Client: The target is the transcription antitermination protein NusB from Gemmatimonadota: MLRPESKTRARALQLLCAWELQDRAPLADVASRTVRLCRRGGPQMLEHAEGLAGAVVQDVGALDGLAADASENWRLDRLGVVERNILRIAIRELTDETVMPDPTKSAKVIIDEAVQLAHWFGPVKSPGFVNGVLDRVARSLGRL

The starting binder is: SKEAEKAVDELLKLLDKPEMFEKVVDAIIESQDHYIFVALTSIIPFLPSDDEKTQKDSAIKIFKEQEKNGKLKEIKELIKDLQ

Computed backbone of the complex, before any changes:
């Protein structure tokens, strides 16, 4: 059973993957379809996940730039949708401490959670790759 | 193949019930499975919209890829278990 914060990140990953698989349709349209199905106070986890995904979409180019600088550019172009969006979420959290609750603000926690998402939902080799890229990003940001 | 299209149709029919949306999303996350995550996540935004035909075609394409990977059976079983 996943912790609430871990579910929030997994749900944000799900929204971003859906957003990207649908040719980057406006996130509000993607999210509004999910909100319409959440009756009477919908899960709080979905509300936080929508906020996190929205924060990623606002600056996706800048977040991808940080990932590219921390990795060989050709590797970023070869990432699957899951790995790419895991990196975006983690880099958003590293660059904006307001997007998640307090227990998730340390760079170590952010990276550990991203690696866990890669372990659960990414291809077999993605956890090591995700760890390496985020370590370099966090160091470049002075967060490690 | 027709099996991938039928699986997409069965999932959409399941999701016609508003209470099933959260169960499907939780099942995808709790599966901790790459192929289930990609496949089922591709279809979630169709609800409750009927005007997203290109999104349905994209979901069918993704399910066909999972069929080639030998994973369509696992996806169909998860959909069946949620019914």

Consultant: All structures and effects on binding discussed here are computed predictions, not laboratory measurements.

Client: What does the first step, L47V in the binder's third helix, do?

Consultant: The modelled interaction gets far weaker. L47 only grazes target R33, yet with valine the binder cannot be placed reliably. That slight contact doesn't explain the loss; valine may suit the helix less well.

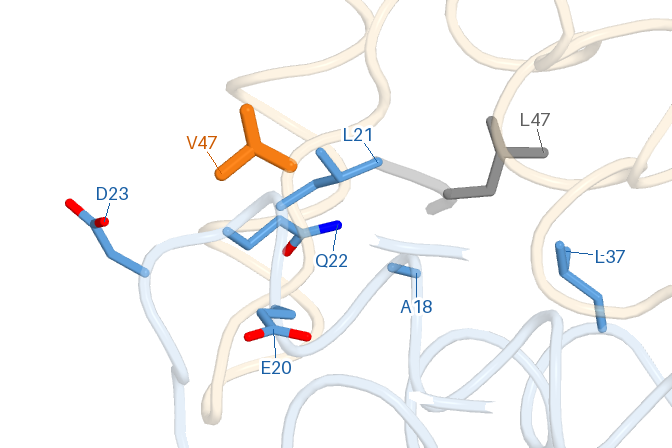
L47V laid onto the earlier pose (old side chain gray, new orange), with target residues including L21, Q22 and L37 in blue. Only one of the repeated predictions is pictured each time, with dashes for its possible hydrogen bonds; a bond that most other predictions lack is treated as absent in the text.

Client: And P18D, in helix 2?

Consultant: It is predicted to be tolerated, and the starting design remains the current lead. Proline has no consistent target contact, while aspartate rests against target R40, without evident benefit despite their opposite charges.

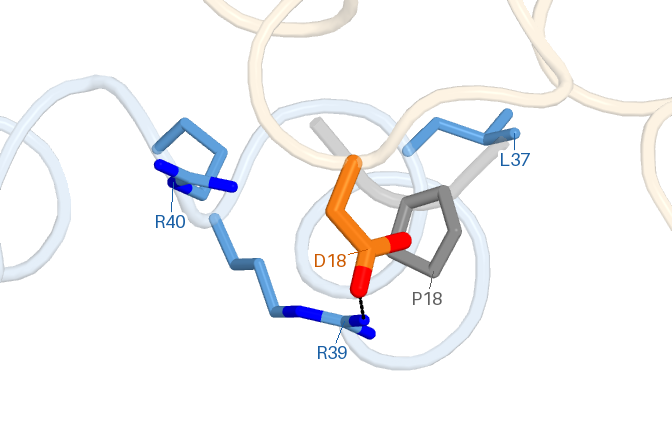
P18D beside target L37, R39 and R40.

Client: What about P45A, in helix 3?

Consultant: This is predicted to be advantageous and becomes the current lead. Proline sits against target A18 and Q22, with a backbone hydrogen bond to R33. Alanine lies against target A18 and L21, and the backbone bond goes to Q22. Removing proline's ring may let the helix settle better on this nonpolar patch.

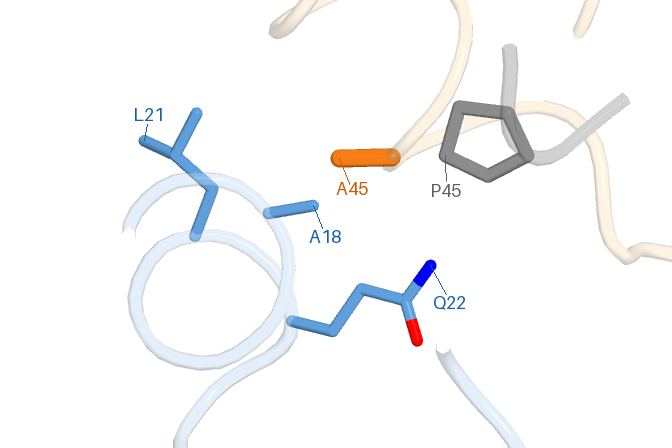
P45A with target A18, L21 and Q22, the old binder laid onto the new pose.

Client: How does I29L fare in helix 2?

Consultant: The modelled interaction gets weaker, so isoleucine stays. Both side chains meet target A10 and R11. Binder E22 gains contacts with target C38, R39 and R40, but binder E30 loses its salt bridge to target K7. Leucine's different branching may reseat the helix.

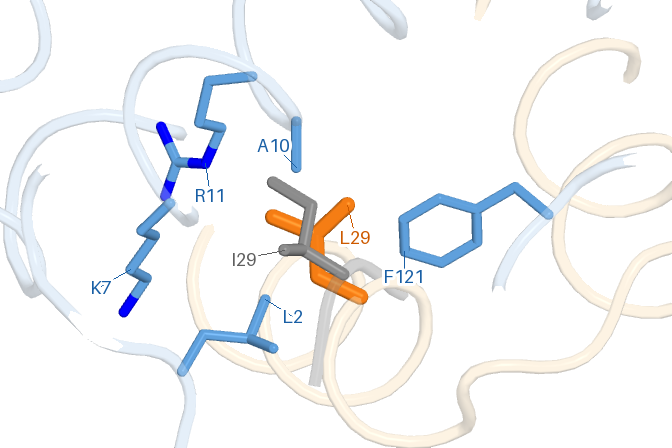
I29L near target K7, A10 and R11.

Client: And I29Y at the same position?

Consultant: Expect a far weaker binder. Isoleucine's fit against target A10 and R11 gives way to an unreliable placement. The aromatic ring is plausibly too large for this site.

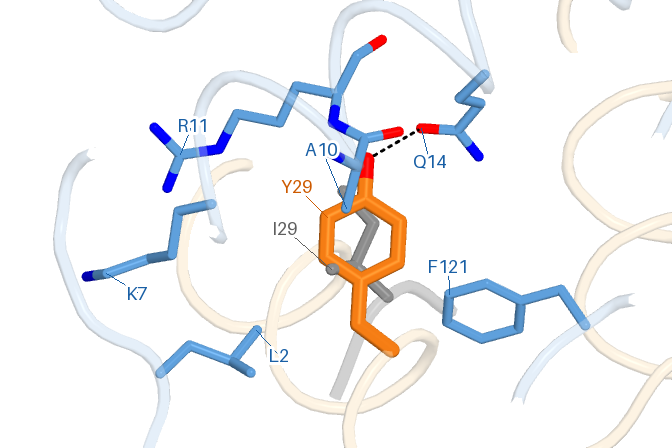
I29Y near target A10, R11, Q14 and F121.

Client: What happens next door, with I28F?

Consultant: The modelled interaction is about unchanged, and the current lead stands. Isoleucine only brushes target F121 and phenylalanine finds no steady partner, suggesting a peripheral position.

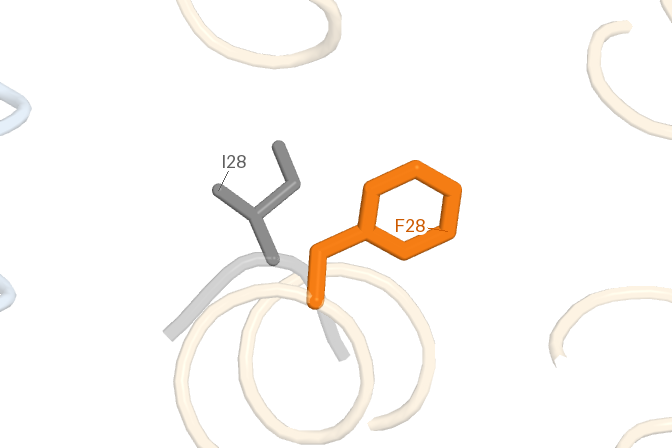
I28F, with no target residue near enough to draw.

Client: What does L47E do in helix 3?

Consultant: It is predicted to be severely damaging and is dropped. Neither residue contacts the target consistently, yet the binder shifts position. Taken with L47V, this suggests that leucine supports the binder's own fold.

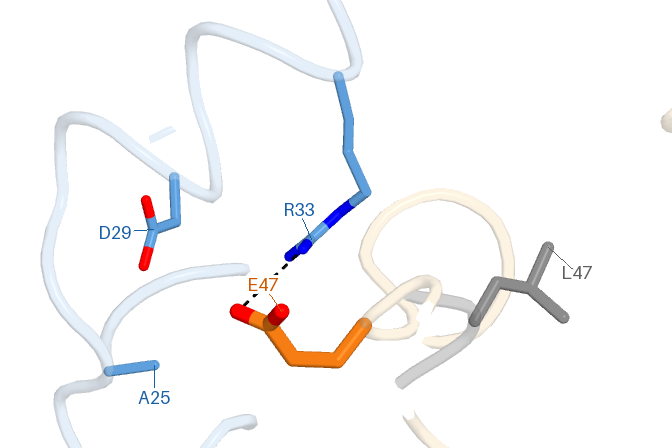
L47E with target A25, D29 and R33, the old binder laid onto the new pose.

Client: The next step combines F21V and V25L in helix 2 with F46K in helix 3. What follows?

Consultant: The modelled interaction gets far stronger, and all three enter the current lead. Where V25 hardly reaches target Q14, L25 packs against Q14 and T34 and makes a backbone hydrogen bond to Q14. V21 gives up phenylalanine's packing against target R33, T34 and L37, and K46 loses a glancing contact with target L21.

Binder I29 also gains target Q14, while binder T41 loses it and the E30 salt bridge to target K7 goes. Leucine's longer reach is a plausible cause of the improvement, but no mutation is isolated here.

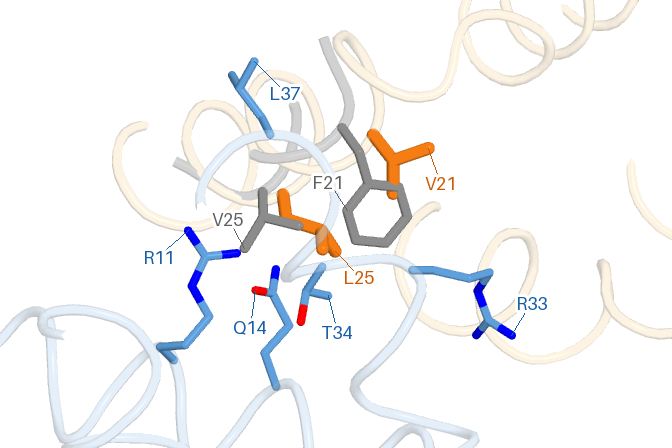
V25L and F21V with target Q14, R33, T34 and L37.

Client: What about S42L, in helix 3?

Consultant: This variant is expected to be a weaker binder, so serine stays. Leucine packs against target L21, which serine scarcely meets, so the contacts don't account for the decline.

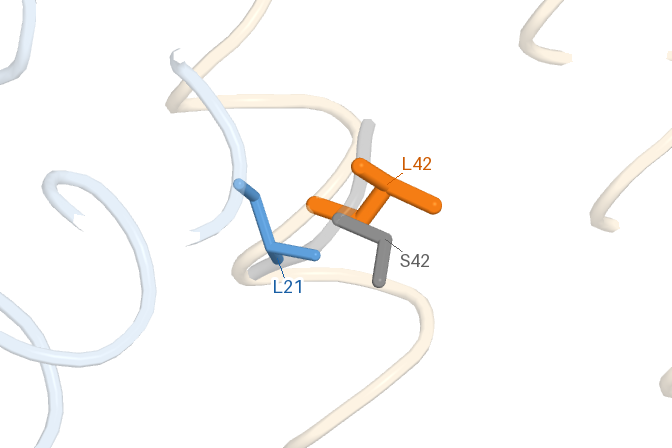
S42L beside target L21.

Client: And D26E and I28Q in helix 2, with Q32I in the following loop?

Consultant: Together they are predicted to be highly damaging, and none is kept. D26 forms salt bridges with target K7 and R11, whereas the longer E26 holds only K7. I32 still lies against target L2 and W120 but lacks the amide for glutamine's hydrogen bond to W120. Position 28 remains marginal.

Binder D33 also loses its backbone bond to target W120. New contacts from binder P18, E22 and E30 apparently don't compensate, though the blame can't be divided among the mutations.

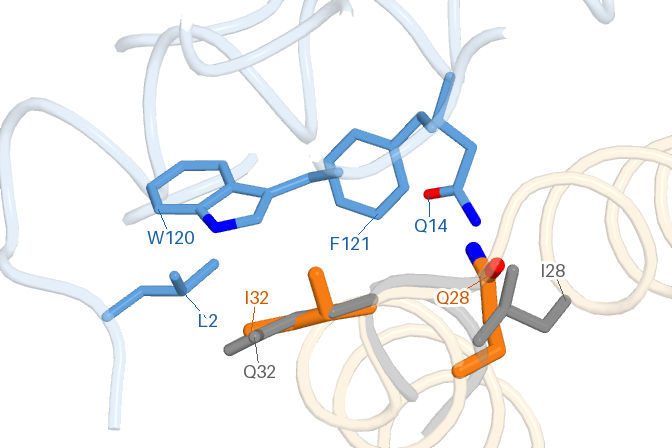
Q32I and I28Q with target L2, Q14, W120 and F121.

Client: How about D33H, in that loop?

Consultant: The modelled interaction weakens, and the current lead holds. Aspartate hydrogen-bonds to target W120 backbone to backbone, while histidine merely skims W120 and F121. Aspartate may favor the loop shape that aligns this bond.

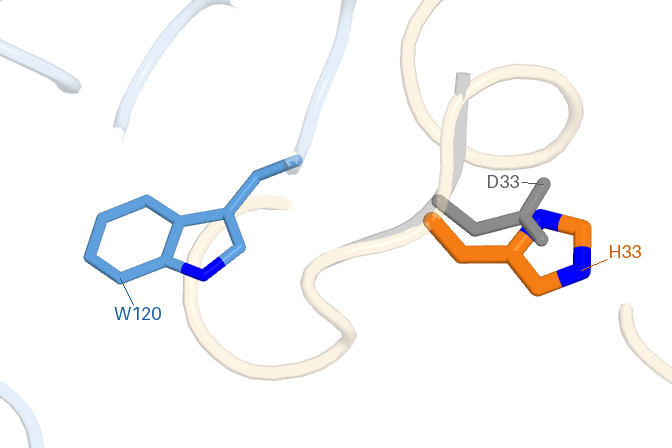
D33H beside target W120.

Client: What does A45Q do in helix 3?

Consultant: It is expected to give a far weaker binder, so alanine stays. Glutamine keeps the contact with target A18 and the backbone bond to Q22 but loses L21. A long polar side chain probably fits this patch poorly.

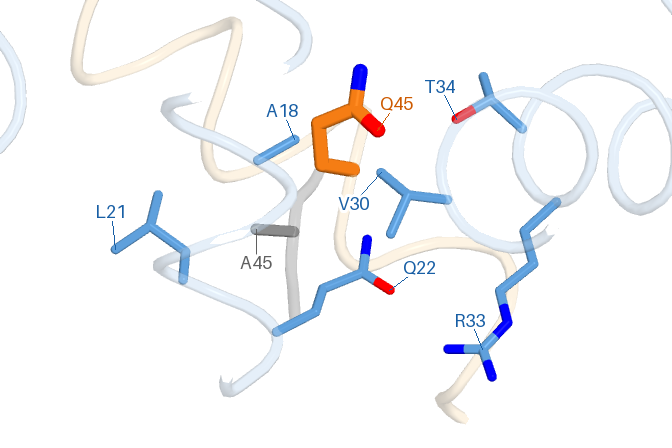
A45Q near target A18, L21 and Q22.

Client: And E22N, in helix 2?

Consultant: The modelled interaction gets stronger, making this the current lead. Glutamate only grazes target R11, L37 and C38; asparagine hydrogen-bonds to R11 and rests against C38. Binder P18 and I29 also gain target L37 and L2, respectively. The shorter amide's geometry seems to matter more than a complementary charge.

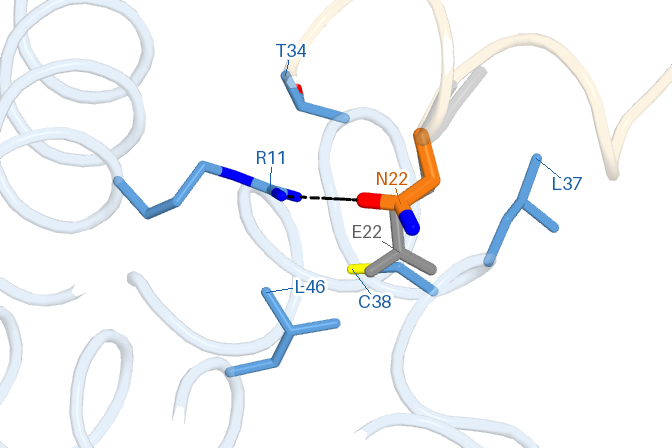
E22N near target R11, L37 and C38.

Client: What about D33W, back in the loop?

Consultant: It is predicted to be severely damaging and is not kept. Aspartate's backbone bond to target W120 is replaced by an uncertain placement of the whole binder. As with histidine, a ring may distort the loop.

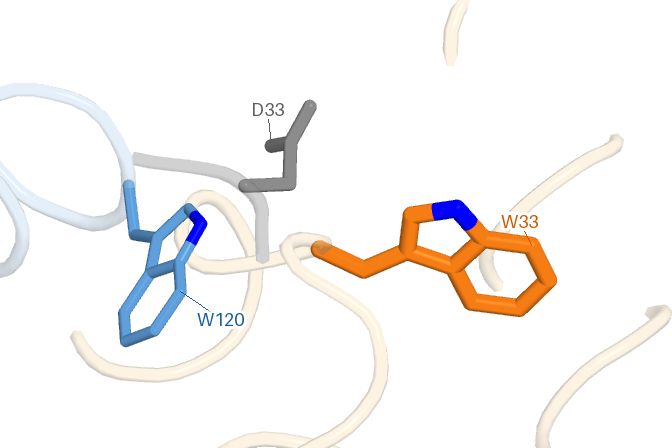
D33W laid onto the earlier pose, beside target W120.

Client: How does S49V fare, in the loop after helix 3?

Consultant: It is predicted to be advantageous and joins the current lead. Serine has no regular partner, while valine packs against target Q22, probably helped by its larger nonpolar surface. Binder L15 also gains a backbone hydrogen bond to target R36, and binder T41 regains target Q14.

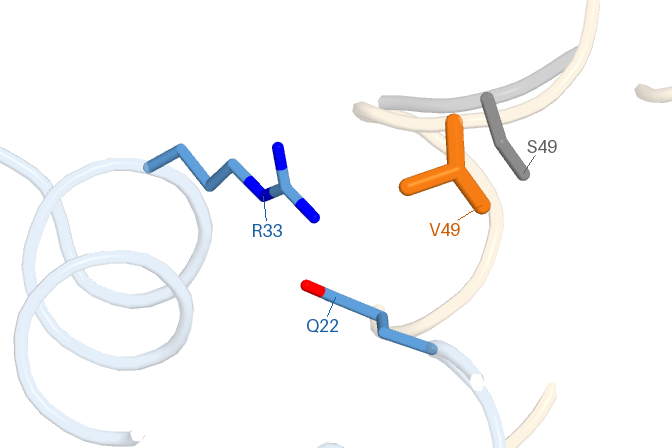
S49V with target Q22 and R33.

Client: And I44K, in helix 3?

Consultant: The modelled interaction gets much weaker, so isoleucine stays. It only brushes target T34, and lysine likewise skims R33 and T34, but the contacts just gained by binder L15 and T41 vanish. A charge here may disturb how the binder's helices pack together.

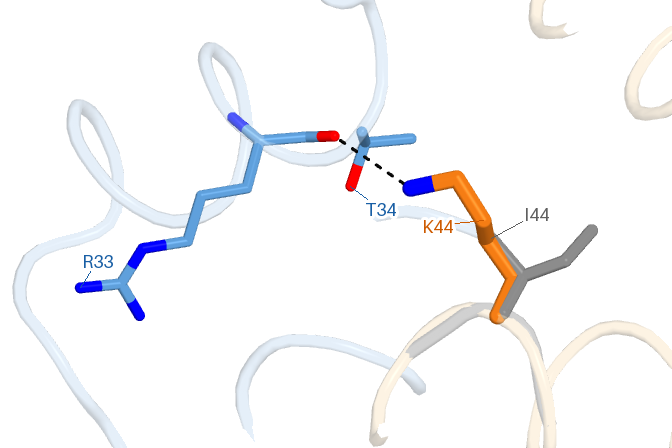
I44K with target R33 and T34.

Client: Which design comes out best overall?

Consultant: The one carrying F21V, E22N, V25L, P45A, F46K and S49V. It is expected to be a far stronger binder than the start, and its interface is confidently predicted: SKEAEKAVDELLKLLDKPEMVNKVLDAIIESQDHYIFVALTSIIAKLPVDDEKTQKDSAIKIFKEQEKNGKLKEIKELIKDLQ

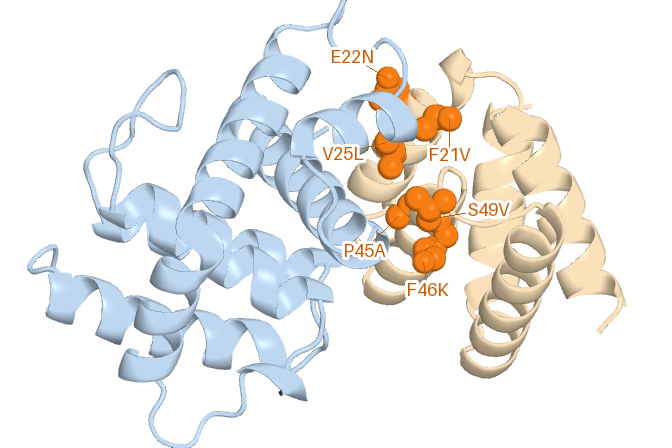
The final complex, with the target pale blue, the binder pale orange and side chains that differ from the start as orange spheres.

Client: So what does this target want from a binder?

Consultant: In helix 2, the predictions favor aliphatic L25 and I29 against target R11 and Q14, with short polar side chains nearby: N22 to hydrogen-bond with target R11, and D26 to pair with target K7 and R11. In the loop, they favor Q32 and D33, both bonded to target W120. The preferences for L25, D26 and Q32 rest on combined mutations.

In helix 3, H34 hydrogen-bonds to the backbone of target W120 and F121, and aromatic F37 covers target L13, Q14, V82 and F121, although neither binder position is varied. Further along, small A45 suits target A18 and L21, and nonpolar V49 suits target Q22.

The predictions argue against leucine or tyrosine at binder position 29, histidine or tryptophan at 33, leucine at 42, and proline or glutamine at 45. They also favor keeping I44 and L47, even though these hardly touch the target.